# An antibody Fv against a bacterial ribosomal subunit interface protein

An aspartate on one of the target's helices sat at the centre of this site, ringed by polar and aliphatic side chains of the starting antibody Fv. The target was a bacterial ribosomal subunit interface protein, possibly a single domain of it. All structures and binding changes described here were computed from modelled interfaces, and none was measured.

Target sequence: MDIRIQSLKFDADTKLITFIEKKLAKLPKYYDEIRSIEVNLSLLPDFENKKVQFKIFIPGNDLVVERHSSRFEDAVIDCISVLKDLLVKVKEKKREI

Starting design: VH: DVQLQESGPGLVKPSQSLSLTCTVTGYSITRHGTFNWIRQFPGNKLEWMGYINYVGITIYNPSLKSRISITRDTSKNQFFLQLNSVTTEDTATYYCAIITSFGGYWGQGTLVTVSA VL: DIVLTQSPTIMSVSPGEKVTLTCSASSSVDSYDFYWYQQKPGSSPKVWIYSASNLASGVPARFSGSGSGTSYSLTISSMEAEDAASYFCLQGDDRPYTFGGGTKLELK

Backbone model:
């Protein structure tokens, strides 16, 4: 499982990168066929301007979730919560077959 | 100051549907977290029934999946439980709850009795 | 399903004594998604500890939480009468979410 974390026009804090990596390392627990994960960190021009986008590449599906918040960590947590639910839905459909 | 308030009928007849509303103040149901229904049986056992998340995806306990529906109205900041085909075994105190990685909030609960 | 086991079902403790409540999971739980709840008779459960070790707002400093993987604990450094309640663990890591059976903590 390849993980790629990118930040646009700024240098992401090492603590933030480590936080994201820890959360992503646990996603295979929910679905074991994740091929790669792409994380894009960016800054918006307005309030609550920390944006995070996750792209999850799995066989037959690409999952994309994004949020913005006043803090990257909060946006990451919001994205991870949805990714877990999406992966649970993918796993449930696979088991019905 | 986050508050959750359950509302709905306290008595339901067998084979009918149980319908509850959770009204949330001080917390947006579209912000983050999961918006859960949890019940506590006589004898204090807790059972997670399911949730609707902040983007509207529902996840249900497999033990209930054929009978349960959770929906929301984001304009009223409310989410709802419907449990179909109830029996006396569905008699419990029903709670709505917000669960987040930073904590959580529970309503006071409402007793629903299923009796002829 | 992840089964959470709390034992014993009832624990009696003298005032001032150290209390340790345990919760064992049938498989590994992300500590970030592990919770303790306190419930007094006639009241709803209240979040007591979140993310395994963080005290919820208003929880006295004599409480602490620890653990990871399959083993978690809640500790009261010195038992007080107001701490008598039932304590439940919850995992929110895997679906379905599951609760432990609870431990009723009583004052001797």
């Amino acid at each position: 499982m390849d993980i790629r974390i990118q930040s646009l026009k700024f240098d992401a804090d090492t603590k933030l990168i480590t936080f994201i990596e820890k959360k992503l390392a646990k996603l295979p627990k929910y679905y074991d066929e994740i091929r790669s994960i792409e994380v894009n960190l960016s800054l918006l021009p307005d309030f609550e301007n920390k944006k995070v986008q996750f792209k999850i590449f799995i066989p037959g599906n690409d999952l994309v979730v994004e949020r913005h918040s006043s803090r990257f960590e909060d946006a990451v947590i919001d994205c991870i919560s949805v990714l877990k639910d999406l992966l649970v839905k993918v796993k449930e459909k696979k088991r019905e077959i | 100051d986050v508050q959750l308030q359950e509302s709905g009928p306290g008595l339901v007849k067998p084979s009918q549907s149980l319908s509850l509303t959770c009204t949330v103040t001080g917390y947006s149901i579209t912000r983050h977290g999961t918006f859960n229904w949890i019940r506590q049986f006589p004898g204090n056992k807790l059972e997670w029934m399911g949730y609707i998340n902040y983007v509207g995806i529902t996840i249900y306990n497999p033990s209930l999946k054929s009978r349960i529906s959770i929906t929301r109205d984001t304009s009223k900041n409310q989410f709802f439980l419907q449990l179909n085909s109830v029996t006396t075994e569905d008699t419990a105190t029903y709670y709505c709850a917000i669960i987040t990685s930073f904590g959580g909030y529970w309503g006071q609960g409402t007793l629903v009795t299923v009796s002829a | 399903d992840i089964v959470l086991t709390q034992s014993p079902t009832i624990m009696s403790v003298s005032p001032g004594e150290k209390v340790t409540l345990t919760c064992s999971a049938s498989s590994s739980v992300d500590s970030y998604d592990f919770y303790w709840y306190q419930q007094k008779p006639g009241s709803s459960p209240k979040v007591w500890i979140y993310s395994a070790s963080n005290l919820a707002s208003g929880v006295p400093a004599r409480f602490s939480g620890s653990g990871s993987g399959t083993s978690y604990s809640l500790t009261i450094s010195s038992m007080e009468a107001e701490d008598a309640a039932s304590y439940f663990c919850l995992q929110g890591d895997d679906r379905p979410y599951t609760f432990g059976g609870g431990t009723k903590l009583e004052l001797k």

The prefixes H: and L: mark the binder's heavy and light chains, and unprefixed residues belong to the target. Numbering runs sequentially along each chain, without an antibody scheme. The central aspartate was Asp85. Each step tested a mutation on the working design, meaning the best design up to that point.

## The strand edge at Arg67

Step 1 tested H:p.Arg31Asn, with which the target was predicted to be held about equally tightly. In CDR-H1, both the arginine and the asparagine made a backbone hydrogen bond to Arg67. A main-chain contact can survive a change of side chain, which probably explains the tie. The working design kept H:Arg31.

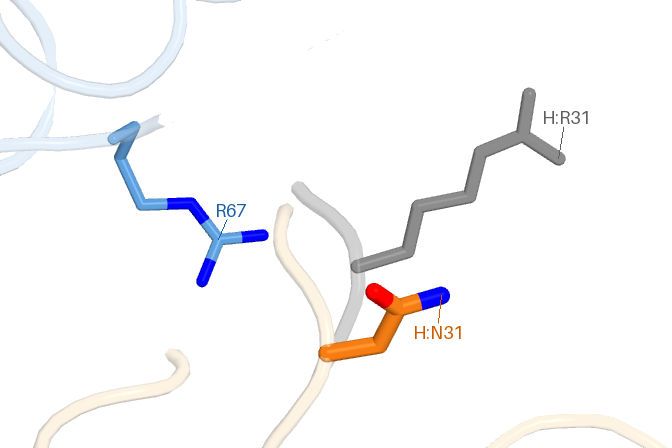
Close-up of H:p.Arg31Asn near Arg67, with the old side chain in gray, the new one in orange and target residues in blue. These views use one predicted model apiece and draw its polar contacts as dashes; the text follows the consensus of the predictions, so the two can differ.

## The ring around Asp85

In step 2, the modelled interaction of the H:p.Asn53Tyr variant lost a great deal of strength against the working design. H:Asn53, in CDR-H2, had hydrogen-bonded to Asp85, whereas the tyrosine variant could not be placed reliably on the target. A small amide suits a carboxylate, and the ring may have been too bulky to replace it. The mutation was dropped.

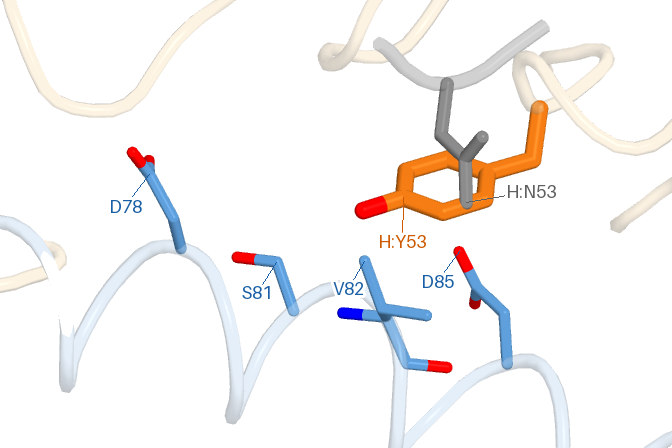
H:p.Asn53Tyr with Asp78, Ser81, Val82 and Asp85.

For H:p.Asn53Phe in step 3, the model indicated severely impaired binding. Phenylalanine has no side-chain donor for Asp85, and again no trustworthy complex emerged. The failure of both rings, with or without a hydroxyl, suggested a need for a compact polar residue. H:Asn53 stayed.

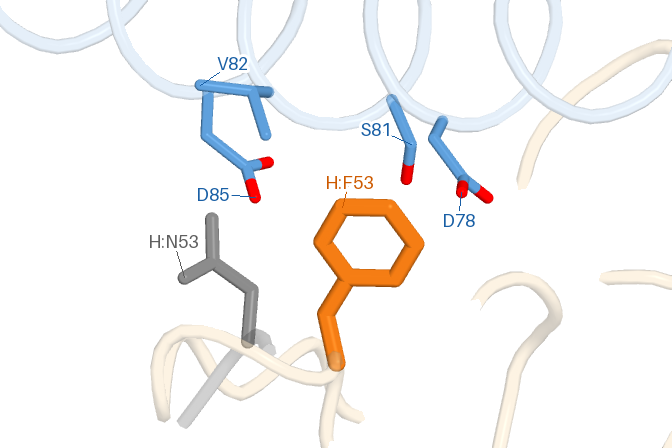
H:p.Asn53Phe with Asp78, Ser81, Val82 and Asp85.

Predicted binding with L:p.Arg95Tyr, in step 4, worsened sharply. The CDR-L3 arginine had formed a salt bridge with Asp85, and the variant had no dependable binding geometry. Removing the aspartate's countercharge was a plausible cause, and the arginine was retained.

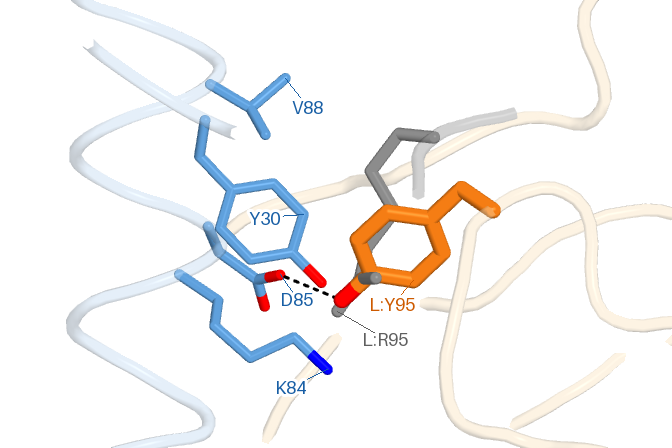
L:p.Arg95Tyr with Tyr30, Lys84, Asp85 and Val88.

Step 5 tried H:p.Ile59Leu, with which the target was expected to be held far more weakly. H:Ile59, in CDR-H2, had rested against Asp85 and Val88, while the position of the leucine variant remained uncertain. Isoleucine's branching may have mattered, but the contacts did not explain so large a loss from swapping isomers. The mutation was discarded.

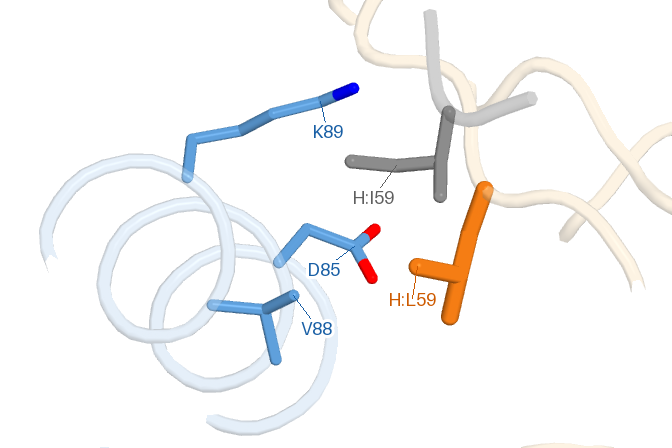
H:p.Ile59Leu with Asp85, Val88 and Lys89.

## Arg67 and the acidic patch at Asp74 and Asp78

In step 6, the computed interaction of the H:p.Tyr54Glu variant gained strength over the working design. The CDR-H2 tyrosine had lain against Arg67, Asp78 and Val82 and hydrogen-bonded to the Asp78 backbone. Glutamate kept the Val82 contact and formed a salt bridge with Arg67.

Elsewhere, the H:Arg31 bond to Arg67, the packing of L:Asp30 on Lys26 and the salt bridge between L:Asp33 and Lys84 disappeared. The new charge pair apparently outweighed these losses, and the mutation entered the working design.

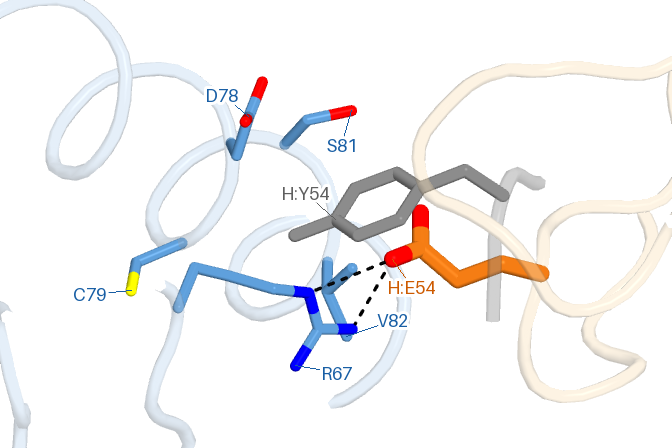
H:p.Tyr54Glu with Arg67, Asp78, Cys79, Ser81 and Val82.

The prediction for H:p.Ser101Arg in step 7 was improved binding. The CDR-H3 serine had only grazed Ile77 and Asp78. Arginine formed salt bridges with Asp74 and Asp78, packed against both and against Ile77, and hydrogen-bonded to Ser69. Its length and positive charge seemed well matched to an acidic patch that serine had left largely unused. It was carried forward.

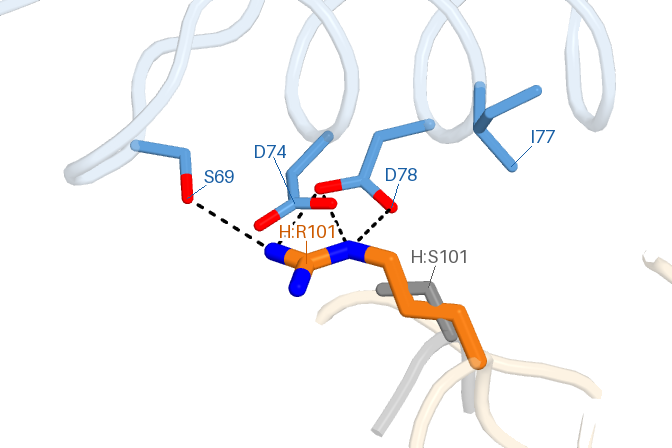
H:p.Ser101Arg with Ser69, Asp74, Ile77 and Asp78.

Modelled binding with H:p.Phe102Asp, in step 8, improved. This CDR-H3 phenylalanine had touched Ile77 in the starting design but by now had no persistent contact with the target, and the aspartate made none either. The contacts therefore left the gain unexplained. The mutation joined the working design.

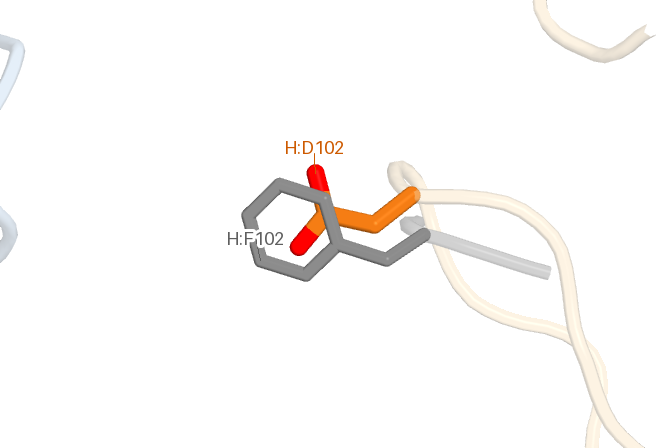
H:p.Phe102Asp, with no target residue near enough to be drawn.

## Lys23, Ile77 and Ser81

Step 9 introduced L:p.Tyr32Thr, with which the target was predicted to be held more tightly. At this stage the CDR-L1 tyrosine was packing only against Ile77. Threonine preserved that contact and added a hydrogen bond to Lys23, while L:Ser28 gained a backbone hydrogen bond to Lys26. The smaller residue, offering both a methyl and a hydroxyl, may have let the loop settle better against the helices. It was adopted.

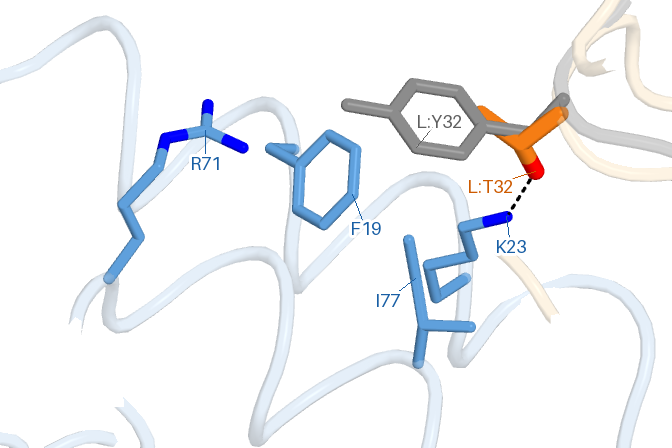
L:p.Tyr32Thr with Phe19, Lys23, Arg71 and Ile77.

In step 10, the predicted interaction of the H:p.Thr34Ile variant lost strength against the working design. Both residues at this CDR-H1 position merely brushed Ser81, and the differences appeared in the light chain. Salt bridges formed from L:Asp30 to Lys26 and from L:Asp93 to Lys29. However, the backbone hydrogen bonds from L:Ser28 to Lys26 and from L:Asp93 to Lys84 were lost, as was the packing of L:Thr32 on Ile77. An indirect shift in fit was possible, though the local contacts offered no explanation. H:Thr34 was kept.

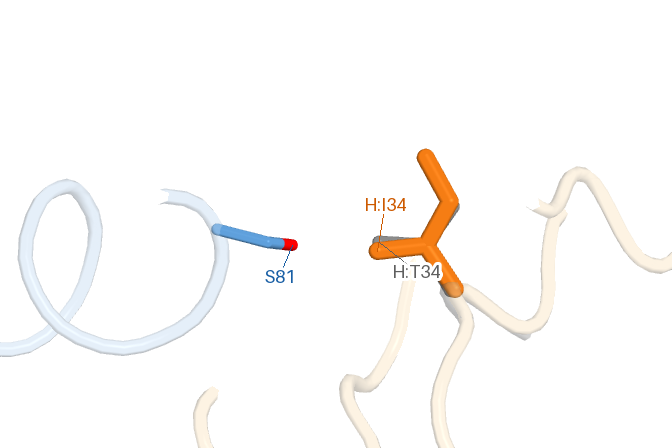
H:p.Thr34Ile with Ser81.

## The surface from Lys29 to Lys84

For L:p.Asp94Met in step 11, the model indicated essentially unaltered binding. The CDR-L3 aspartate had made a salt bridge with Lys29 and a hydrogen bond to Tyr30, and methionine packed against the same residues instead. L:Asp93 switched a salt bridge from Lys26 to Lys29, and L:Asp30 engaged Lys26. The contacts of L:Ser28 with Lys26 and of L:Thr32 with Ile77 lapsed. These exchanges appeared to cancel out, and L:Asp94 remained.

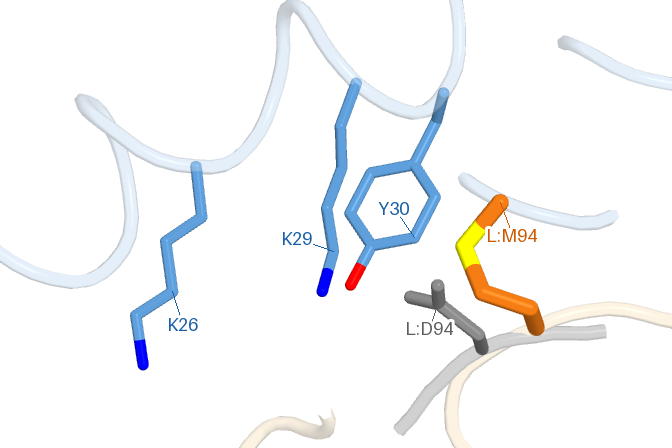
L:p.Asp94Met with Lys26, Lys29 and Tyr30.

Step 12 applied L:p.Arg95Tyr to the updated working design, and computed binding worsened. Arginine had bridged to Asp85 despite lying near the like-charged Lys84. Tyrosine, which could be placed this time, hydrogen-bonded to Asp85 and packed against Tyr30, Lys84 and Val88.

L:Asp30 gained contacts with Lys26, but L:Asp93 lost its salt bridge to Lys84, and the L:Ser28 and L:Thr32 contacts lapsed as in step 11. Together with step 4, this suggested that a neutral ring was no substitute for a charged partner of Asp85. The arginine stayed.

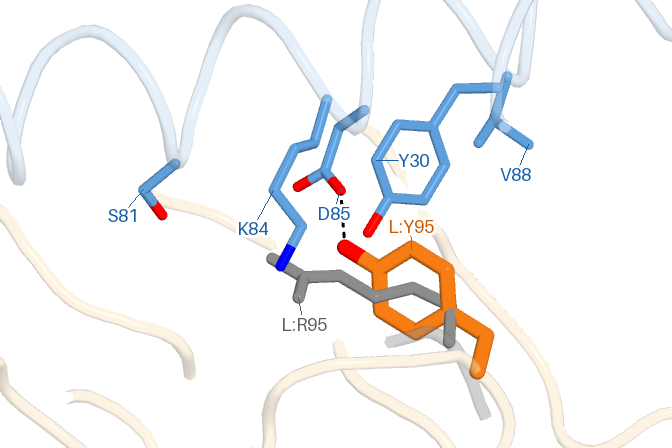
L:p.Arg95Tyr with Tyr30, Ser81, Lys84, Asp85 and Val88.

## Heavy-chain contacts along the helix from Asp74 to Lys89

Step 13 tested H:p.Ile57Leu, with which the target was expected to be held about as tightly as before. Both side chains at this CDR-H2 position nestled against Asp85, Leu86 and Lys89. Unlike H:Ile59, this isoleucine seemed to matter more for hydrophobic bulk than for exact shape. The working design was unchanged.

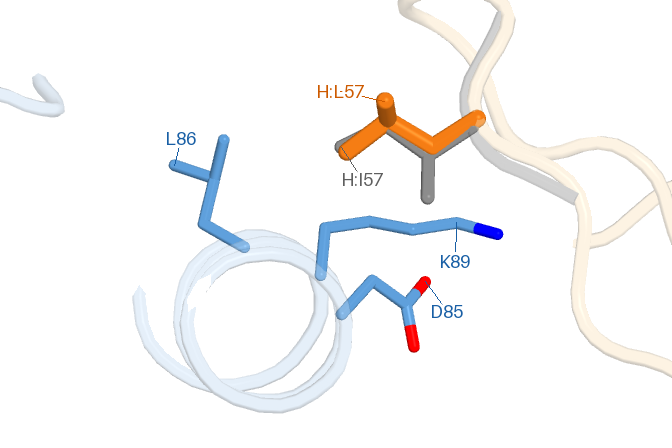
H:p.Ile57Leu with Asp85, Leu86 and Lys89.

In step 14, the modelled interaction of the H:p.Arg101Val variant was weaker than that of the working design. Valine touched Ile77 but gave up arginine's packing and salt bridges with Asp74 and Asp78. The L:Ser28 bond to Lys26 was also lost. Like the original serine, valine was short and uncharged, which supported the reading that this patch rewarded reach and positive charge. H:Arg101 was retained.

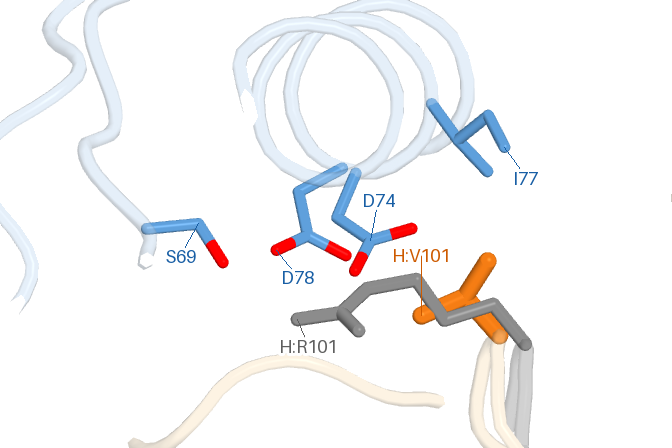
H:p.Arg101Val with Ser69, Asp74, Ile77 and Asp78.

The prediction for H:p.Ile57Arg in step 15 was greatly impaired binding. Arginine still lay against Leu86 and Lys89, but it lost isoleucine's Asp85 contact and brought a positive charge close to Lys89. The contacts of H:Glu54 with Val82, H:Thr58 with Lys89 and H:Ile59 with Val88 vanished too. Since leucine had been tolerated, repulsion that unsettled CDR-H2 was a likely cause. The mutation was rejected.

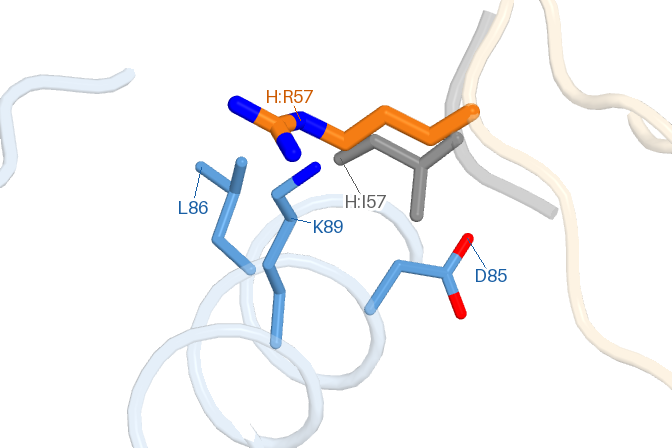
H:p.Ile57Arg with Asp85, Leu86 and Lys89.

Predicted binding with H:p.Tyr51Phe, in step 16, roughly held. The CDR-H2 ring still packed against Asp85 but could no longer hydrogen-bond to it, and L:Arg95 gained packing against Lys84. The hydroxyl appeared dispensable, perhaps because Asp85 had other polar partners. The working design kept H:Tyr51.

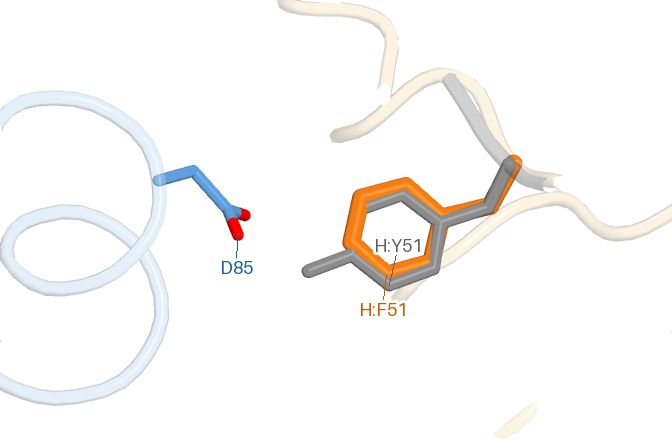
H:p.Tyr51Phe with Asp85.

## The whole interface

The best design overall was the one reached in step 9, carrying H:p.Tyr54Glu, H:p.Ser101Arg, H:p.Phe102Asp and L:p.Tyr32Thr. It was predicted to bind far better than the starting design, and its interface was modelled with confidence.

Final design: VH: DVQLQESGPGLVKPSQSLSLTCTVTGYSITRHGTFNWIRQFPGNKLEWMGYINEVGITIYNPSLKSRISITRDTSKNQFFLQLNSVTTEDTATYYCAIITRDGGYWGQGTLVTVSA VL: DIVLTQSPTIMSVSPGEKVTLTCSASSSVDSTDFYWYQQKPGSSPKVWIYSASNLASGVPARFSGSGSGTSYSLTISSMEAEDAASYFCLQGDDRPYTFGGGTKLELK

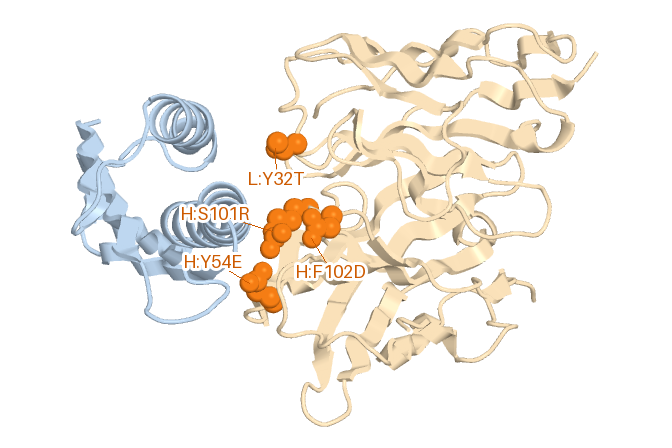
The final complex, with the target in pale blue, the binder in pale orange and side chains that differ from the start as orange spheres.

The predictions favored a binder that answered the target's charges locally. Asp85 was best served by the compact amide of H:Asn53 and the positive charge of L:Arg95, with a ring at H:51 whose hydroxyl was optional. Arg67 favored an acid at H:54, while Asp74 and Asp78 favored a long, basic side chain at H:101.

Around these anchors, the models preferred isoleucine or leucine at H:57 against Leu86, isoleucine at H:59 against Val88, and a small polar residue at L:32 between Lys23 and Ile77. Light-chain aspartates complemented the target's lysines, although L:94 also accepted methionine. Aspartate was preferred to phenylalanine at H:102, for no evident reason.

The predictions argued against aromatic rings at H:53, tyrosine at L:95, leucine at H:59, isoleucine at H:34, a short neutral residue at H:101, and a positive charge at H:57 beside Lys89.